Student: An aspartate stands out in a loop of this site, on a zinc finger domain-containing protein from Eubacteriales. The binder is an antibody Fv, with heavy (HC) and light (LC) chains each numbered sequentially.

The target is: MDQVVFCQSCGMPLESDDVKGTEKDGSKSECYCSYCYQNGGFTQDITMDEMIEINLNYLDEWNKGAEQKVTVEQAREQLRQFLPTLKRWQP

The starting design is: VH: QVQLVQSGAEVKKPGSSVKVSCKASGYDKTRYNIHWVRQAPGQGLEWIGYIRRKDGYTEYNQKFKDKATITADESTNTAYMELSSLRSEDTAVYYCARGGLAFDYWGQGTLVTVSS VL: DIQMTQSPSTLSASVGDRVTITCSASSSVRYLHWYQQKPGKAPKLLIYTFNKLQSGVPARFSGSGSGTEFTLTISSLQPDDFATYYCHQSNGGRHTFGQGTKVEVK

How do they meet?

Tutor: That aspartate, target Asp45, forms a salt bridge with HC Arg31. HC Asn33 and HC Arg52 hydrogen-bond to the loop backbone leading up to it, while the LC covers target Tyr35 and a helix bearing Glu53, Ile54 and Asn57. Every structure and binding effect here is computed, with nothing measured. Each variant is built on, and compared with, the best design so far, called the template.

Student: What does HC Y32K do?

Tutor: The modelled interaction gets weaker. HC Tyr32 only grazes target Asp45. Lysine could in principle pair with that acid, but the variant has no reliable placement, so contacts cannot explain the loss.

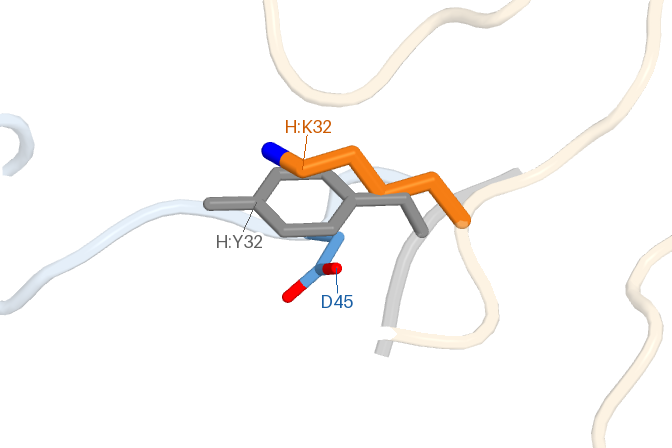
HC Y32K beside target Asp45, with the old side chain gray, the new one orange and target residues blue. Each close-up shows one of several predicted models, with close polar atoms joined by dashes; only those that persist from model to model count as bonds in the text.

Student: And HC Y50S + HC Y57F?

Tutor: These weaken the modelled interaction. In the template, HC Tyr50 brushes target Thr43 and HC Tyr57 rests on target Asn39. One mutation removes a ring and the other a hydroxyl, but the resulting pose is uncertain and neither can be singled out.

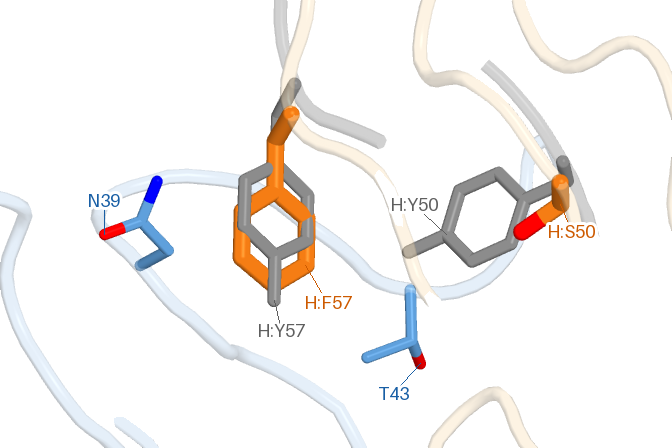
HC Y50S + HC Y57F near target Asn39 and Thr43.

Student: What about HC Y57I + LC R30V?

Tutor: The modelled interaction gets far weaker, with no dependable pose. Shorter, branched side chains may fail to reach target Asn39 and Tyr35, where HC Tyr57 and LC Arg30 respectively lie.

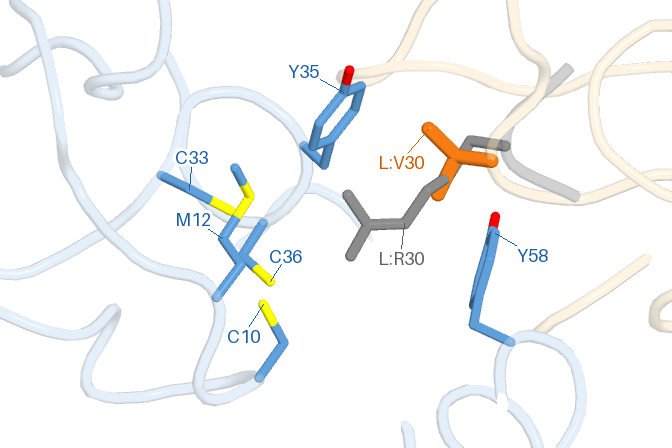
LC R30V with target Tyr35, Tyr58, Met12 and nearby cysteines.

Student: How does HC N33I fare?

Tutor: It strengthens the modelled interaction and becomes the template. Asparagine offers a hydrogen bond to the backbone of target Thr43. Isoleucine instead lies along target Thr43, Gln44 and Asp45, and its own backbone bonds to Asp45. HC Arg31 and HC Arg52 also gain bonds to the target backbone, at Asp45 and Phe42 respectively. Even polar residues have carbon surfaces, and covering these probably seats the loop better.

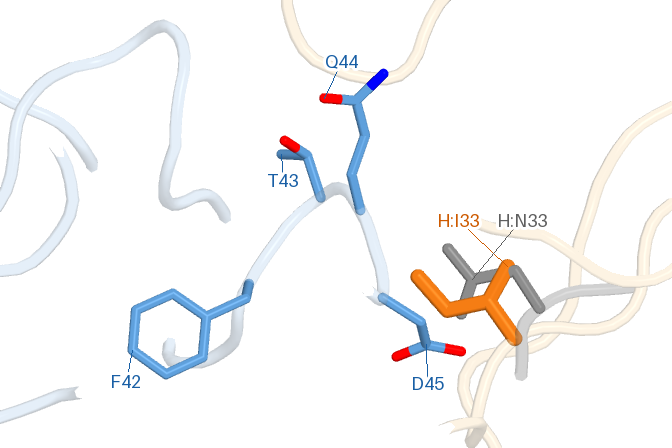
HC N33I against target Phe42, Thr43, Gln44 and Asp45.

Student: What happens with HC R52Y + LC R30W + LC Y31M?

Tutor: A much weaker modelled interaction results, and the binder cannot be placed with confidence. In the template, HC Arg52 bonds to the backbone of target Gln38, Asn39, Gly41 and Phe42, a network tyrosine is unlikely to reproduce. But LC Arg30, on target Tyr35, and LC Tyr31, on target Gln44 and Ile54, are replaced too, so the cause may be shared.

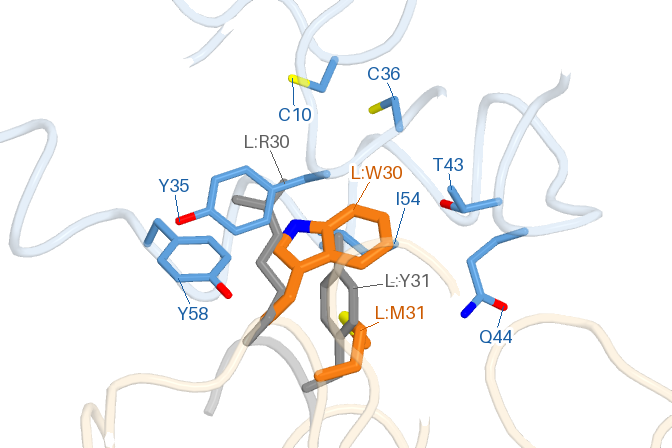
LC R30W + LC Y31M near target Tyr35, Gln44, Ile54 and Tyr58.

Student: And with HC R52V + HC D55E + HC Y57W?

Tutor: The modelled interaction is far weaker, and the pose is unresolved. Valine has none of arginine's side-chain donors for the target backbone, a plausible cause. Meanwhile HC Asp55, at the fringe of target Lys24, Asn39 and Gly40, and HC Tyr57, against Asn39, both give way to larger residues.

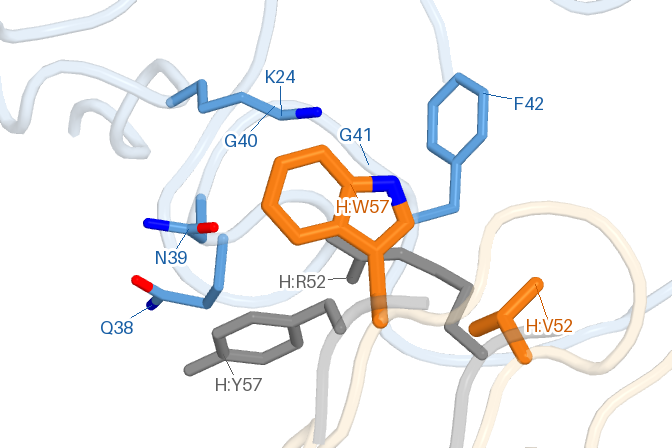
HC R52V + HC Y57W laid onto the template's pose, beside target Lys24 and Gln38 through Phe42.

Student: What comes of HC Y32R + HC D104A + LC N91Y?

Tutor: The modelled interaction weakens. HC Arg32 leans on target Asp45 but lacks the backbone hydrogen bond seen with tyrosine. LC Tyr91 keeps asparagine's contact with target Tyr35 and adds a hydrogen bond, while HC position 104 has no lasting target contact either way. An added bond does not guarantee a net gain.

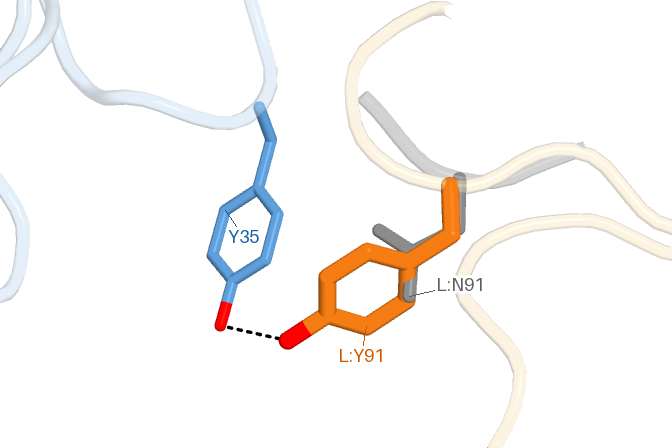
LC N91Y beside target Tyr35.

Student: How about HC Y50E + HC D55Q + LC F50P?

Tutor: That gives a weaker modelled interaction. Both HC positions lose their faint contacts with the target loop, and LC Pro50 hardly reaches target Asn57, which phenylalanine covers. HC Ile33 also comes away from target Thr43 and Gln44. New contacts, including a bond from HC Tyr57 to target Asn39, apparently do not compensate.

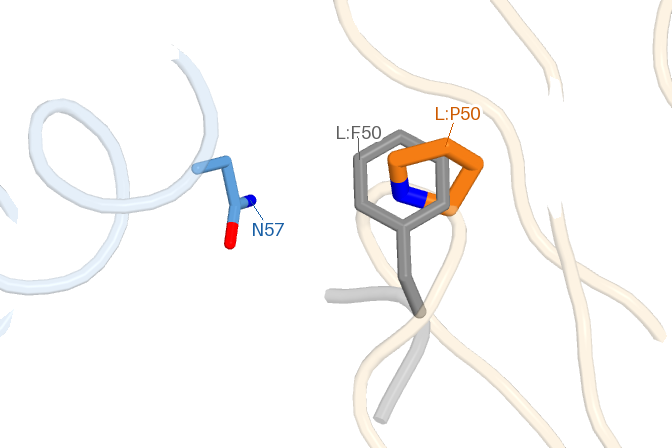
LC F50P beside target Asn57.

Student: What does HC D55E do alone?

Tutor: It makes the modelled interaction weaker. Glutamate keeps the charge but loses aspartate's light touch on target Lys24, Asn39 and Gly40, and HC Arg52 loses its bonds to the backbone of target Gly41 and Phe42. The shorter acid may help position that arginine.

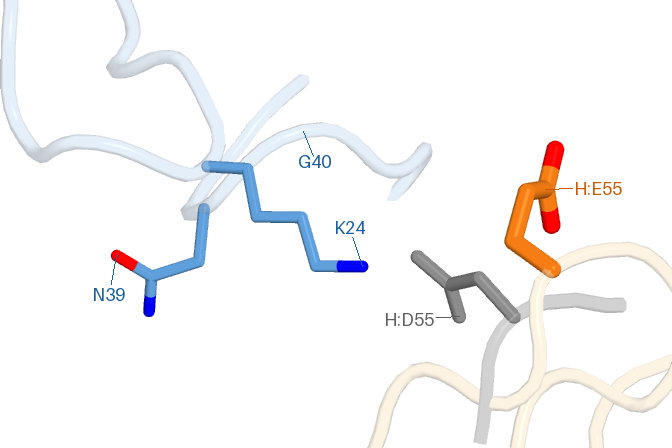
HC D55E near target Lys24, Asn39 and Gly40.

Student: And HC I33S?

Tutor: The modelled interaction becomes far weaker. Where isoleucine spans target Thr43 to Asp45, serine merely skims Asp45, and HC Arg31 and HC Tyr32 lose hydrogen bonds to that residue. This suggests that nonpolar bulk here also holds the neighbours against the loop.

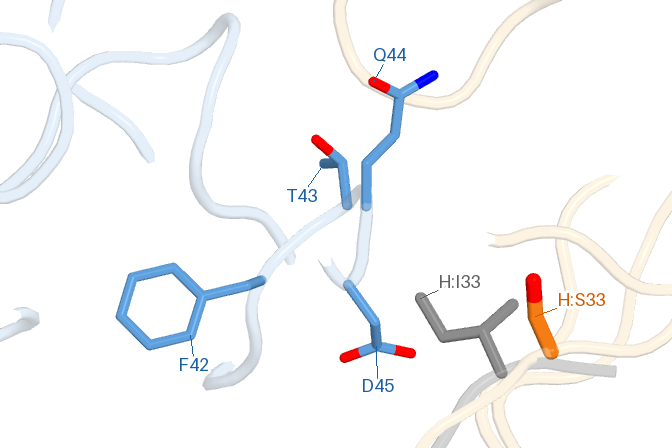
HC I33S against target Phe42 through Asp45.

Student: What follows from HC Y32F + LC R30Y + LC G93N?

Tutor: The modelled interaction is about unchanged, so the template stays. HC Phe32 retains the backbone bond to target Asp45, which needs no hydroxyl. LC Tyr30 sits on target Tyr35 as arginine does and adds a hydrogen bond, and LC Asn93 meets target Thr43 more fully than glycine. LC Gly92 gains a bond to Thr43, but LC Ser90 loses one to target Gln44.

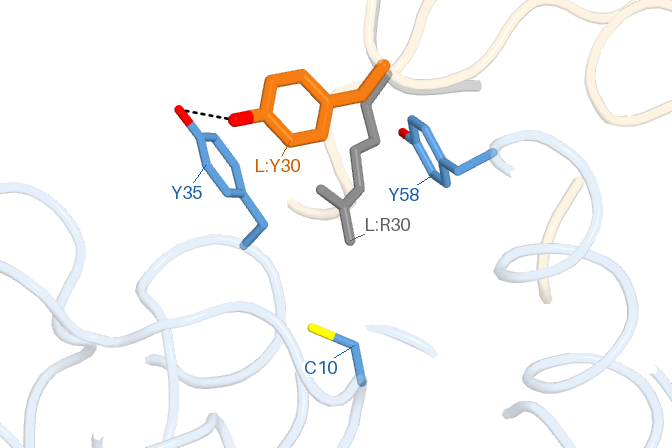
LC R30Y with target Cys10, Tyr35 and Tyr58.

Student: How does HC I33N + HC Y57L + LC Y31T compare?

Tutor: Its modelled interaction is weaker. HC Asn33 gives up isoleucine's hold on the loop, only just reaching target Asp45. LC Thr31 keeps target Ile54 but loses Gln44, while HC Leu57 keeps target Asn39 and adds Lys24. Reversing the earlier gain at HC position 33 probably contributes.

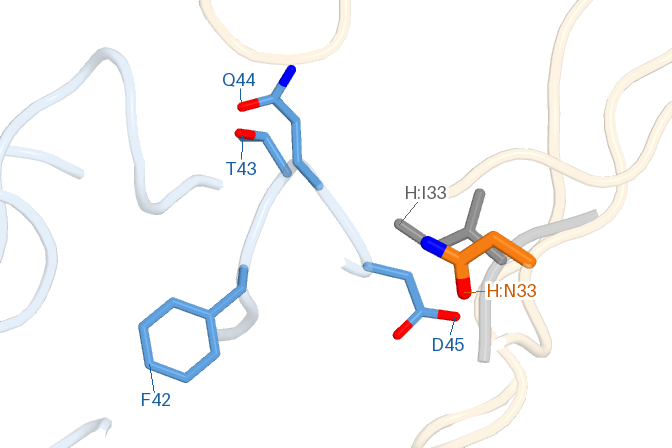
HC I33N against target Phe42 through Asp45.

Student: What about LC G92N?

Tutor: The modelled interaction holds roughly level, and the mutation is not kept. Glycine lies loosely by target Ser34, Tyr35, Gln38 and Thr43. Asparagine settles on Tyr35 and bonds to its backbone, and the contacts do not explain why that brings no benefit.

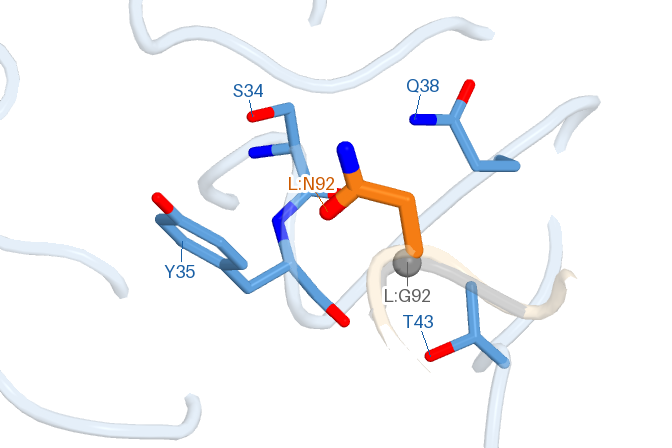
LC G92N among target Ser34, Tyr35, Gln38 and Thr43.

Student: And HC R31Y + HC Y32K + LC G93S?

Tutor: The modelled interaction gets stronger, and all three mutations enter the template. HC Tyr31 forfeits arginine's salt bridge, by now with target Glu50, and its bond to the Asp45 backbone. HC Lys32 keeps the backbone bond to Asp45 and also lies against it, while LC Ser93, like glycine, makes only glancing contact. HC Gly99 gains a backbone-to-backbone bond with Asp45, and the HC Leu101 backbone bonds to target Gln44, although LC contacts with Gln44 are lost. Since HC Y32K alone is unfavorable in the starting design, its effect may depend on its neighbours.

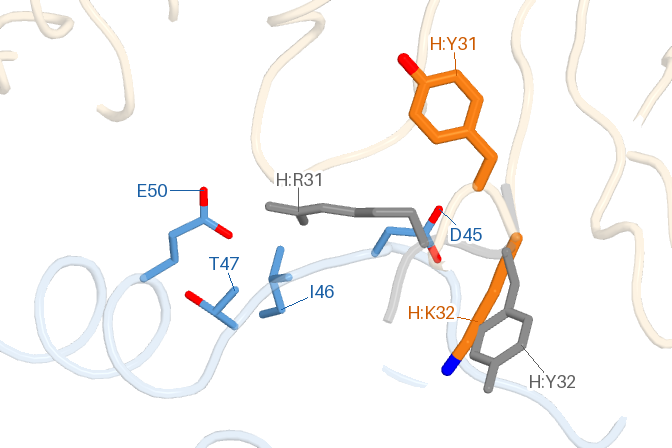
HC R31Y + HC Y32K near target Asp45, Ile46, Thr47 and Glu50.

Student: What is the effect of HC Y31K + HC I33M?

Tutor: The modelled interaction weakens sharply. HC Lys31 is as marginal to target Asp45 as tyrosine, and methionine touches the same residues as isoleucine. Yet the backbone bonds from HC Lys32 and HC Gly99 to Asp45, and from HC Leu101 to target Gln44, disappear. The longer methionine may shift the loop, though the lysine could also be responsible.

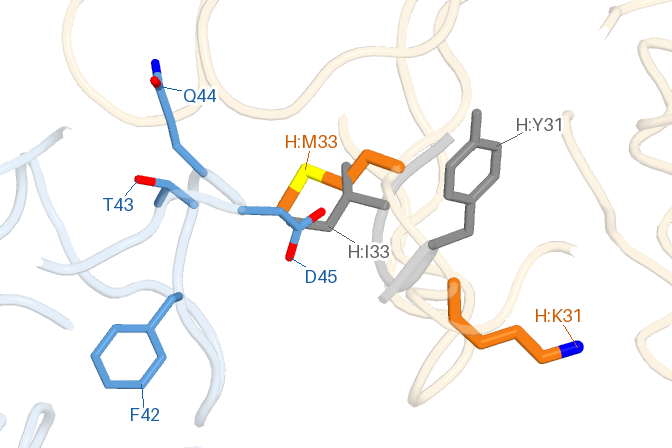
HC Y31K + HC I33M beside target Phe42 through Asp45.

Student: How about HC T30F + LC K52E?

Tutor: Here the modelled interaction is far weaker. LC Lys52 forms a salt bridge with target Glu53, and glutamate puts like charges together instead, a likely penalty. HC position 30 stays peripheral to target Asp45, but HC Ile33 loses its hold on that residue as HC Arg98 gains a salt bridge to it, so the charge reversal may not act alone.

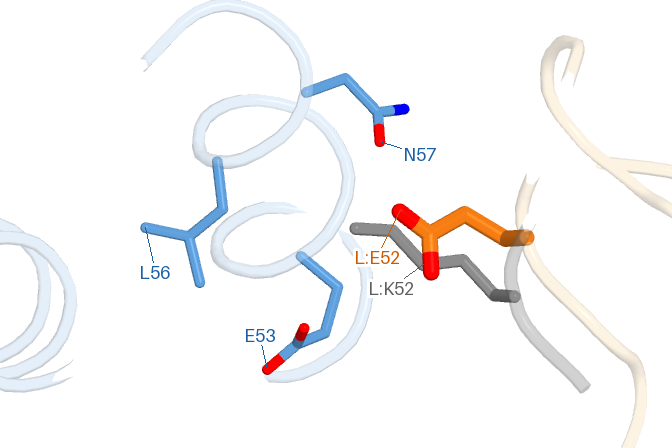
LC K52E near target Glu53, Leu56 and Asn57.

Student: What does HC Y31I + HC Y50F do?

Tutor: The pair strengthens the modelled interaction and is carried into the template. HC position 31 still only grazes target Asp45, whereas HC Phe50 presses on target Thr43, which tyrosine scarcely meets. Dropping the hydroxyl may let the ring approach threonine's methyl group, though neither mutation is tested alone. HC Arg98 gains a salt bridge to Asp45, LC Tyr31 regains target Gln44, and the LC Gly92 backbone bonds to Thr43. In exchange, HC Ile33 lets go of Asp45 and HC Leu101 loses its bond to Gln44.

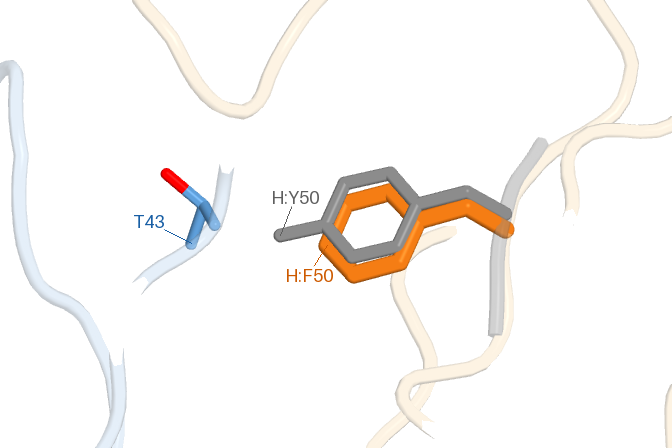
HC Y50F beside target Thr43.

Student: And HC I33R + LC S90D?

Tutor: The modelled interaction gets much weaker, with no trustworthy pose. A long, charged arginine probably fits poorly where HC Ile33 meets target Thr43 and Gln44. LC Asp90 also brings a charge where serine brushes Gln44, and the two effects cannot be separated.

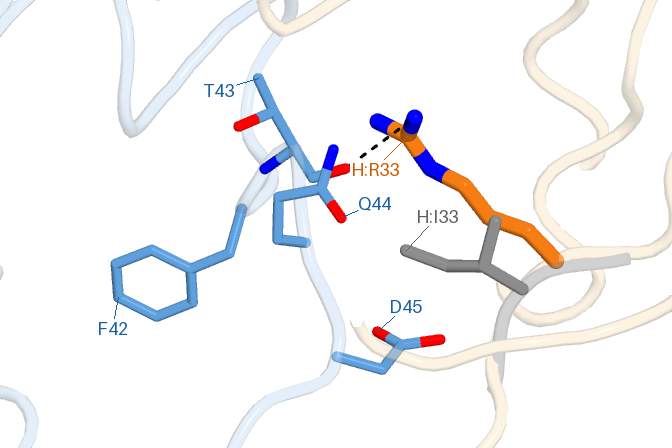
HC I33R with target Phe42 through Asp45.

Student: Which design comes out best overall?

Tutor: The one carrying HC R31I + HC Y32K + HC N33I + HC Y50F + LC G93S relative to the start. Its modelled interaction is far stronger than the starting design's, and its interface is confidently predicted.

Its sequence is: VH: QVQLVQSGAEVKKPGSSVKVSCKASGYDKTIKIIHWVRQAPGQGLEWIGFIRRKDGYTEYNQKFKDKATITADESTNTAYMELSSLRSEDTAVYYCARGGLAFDYWGQGTLVTVSS VL: DIQMTQSPSTLSASVGDRVTITCSASSSVRYLHWYQQKPGKAPKLLIYTFNKLQSGVPARFSGSGSGTEFTLTISSLQPDDFATYYCHQSNGSRHTFGQGTKVEVK

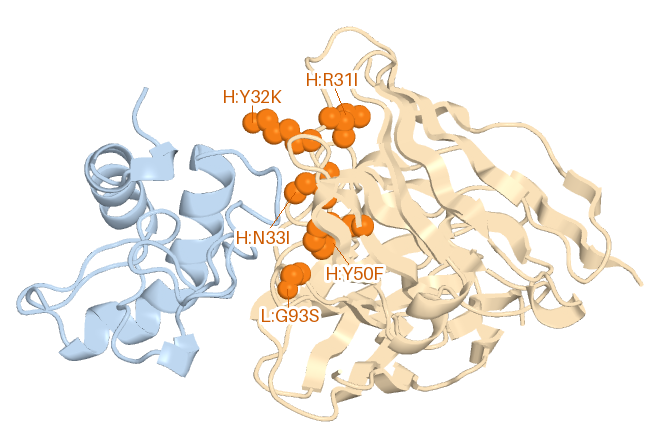
The whole final complex, with the target pale blue, the binder pale orange and side chains that differ from the start as orange spheres.

Student: So what does this target want from a binder?

Tutor: The predictions favor a close fit along the target loop from Gln38 to Asp45. At one end, HC Arg52 donates hydrogen bonds to exposed backbone, perhaps supported by HC Asp55, while HC Tyr57 covers target Gln38 and Asn39. In the middle, nonpolar side chains suit: HC Ile33 against target Thr43 and Gln44, the best-isolated gain, and HC Phe50 against Thr43. At the other end, target Asp45 takes backbone bonds from HC Lys32 and HC Gly99 and a salt bridge from HC Arg98.

On the helix, the predictions favor hydrophobic cover for target Ile54 from HC Leu101 and LC Tyr31, a positive LC Lys52 facing target Glu53, and hydrogen bonds to target Asn57 from that lysine and LC Thr49. LC Arg30 and LC Asn91 flank target Tyr35, where variants adding hydrogen bonds bring no predicted gain.

They disfavor small polar residues at HC position 33 and even a conservative lengthening of HC Asp55. Replacing HC Arg52, putting methionine or arginine at HC position 33, and placing an acid opposite target Glu53 also look best avoided, though that evidence comes from combined mutations.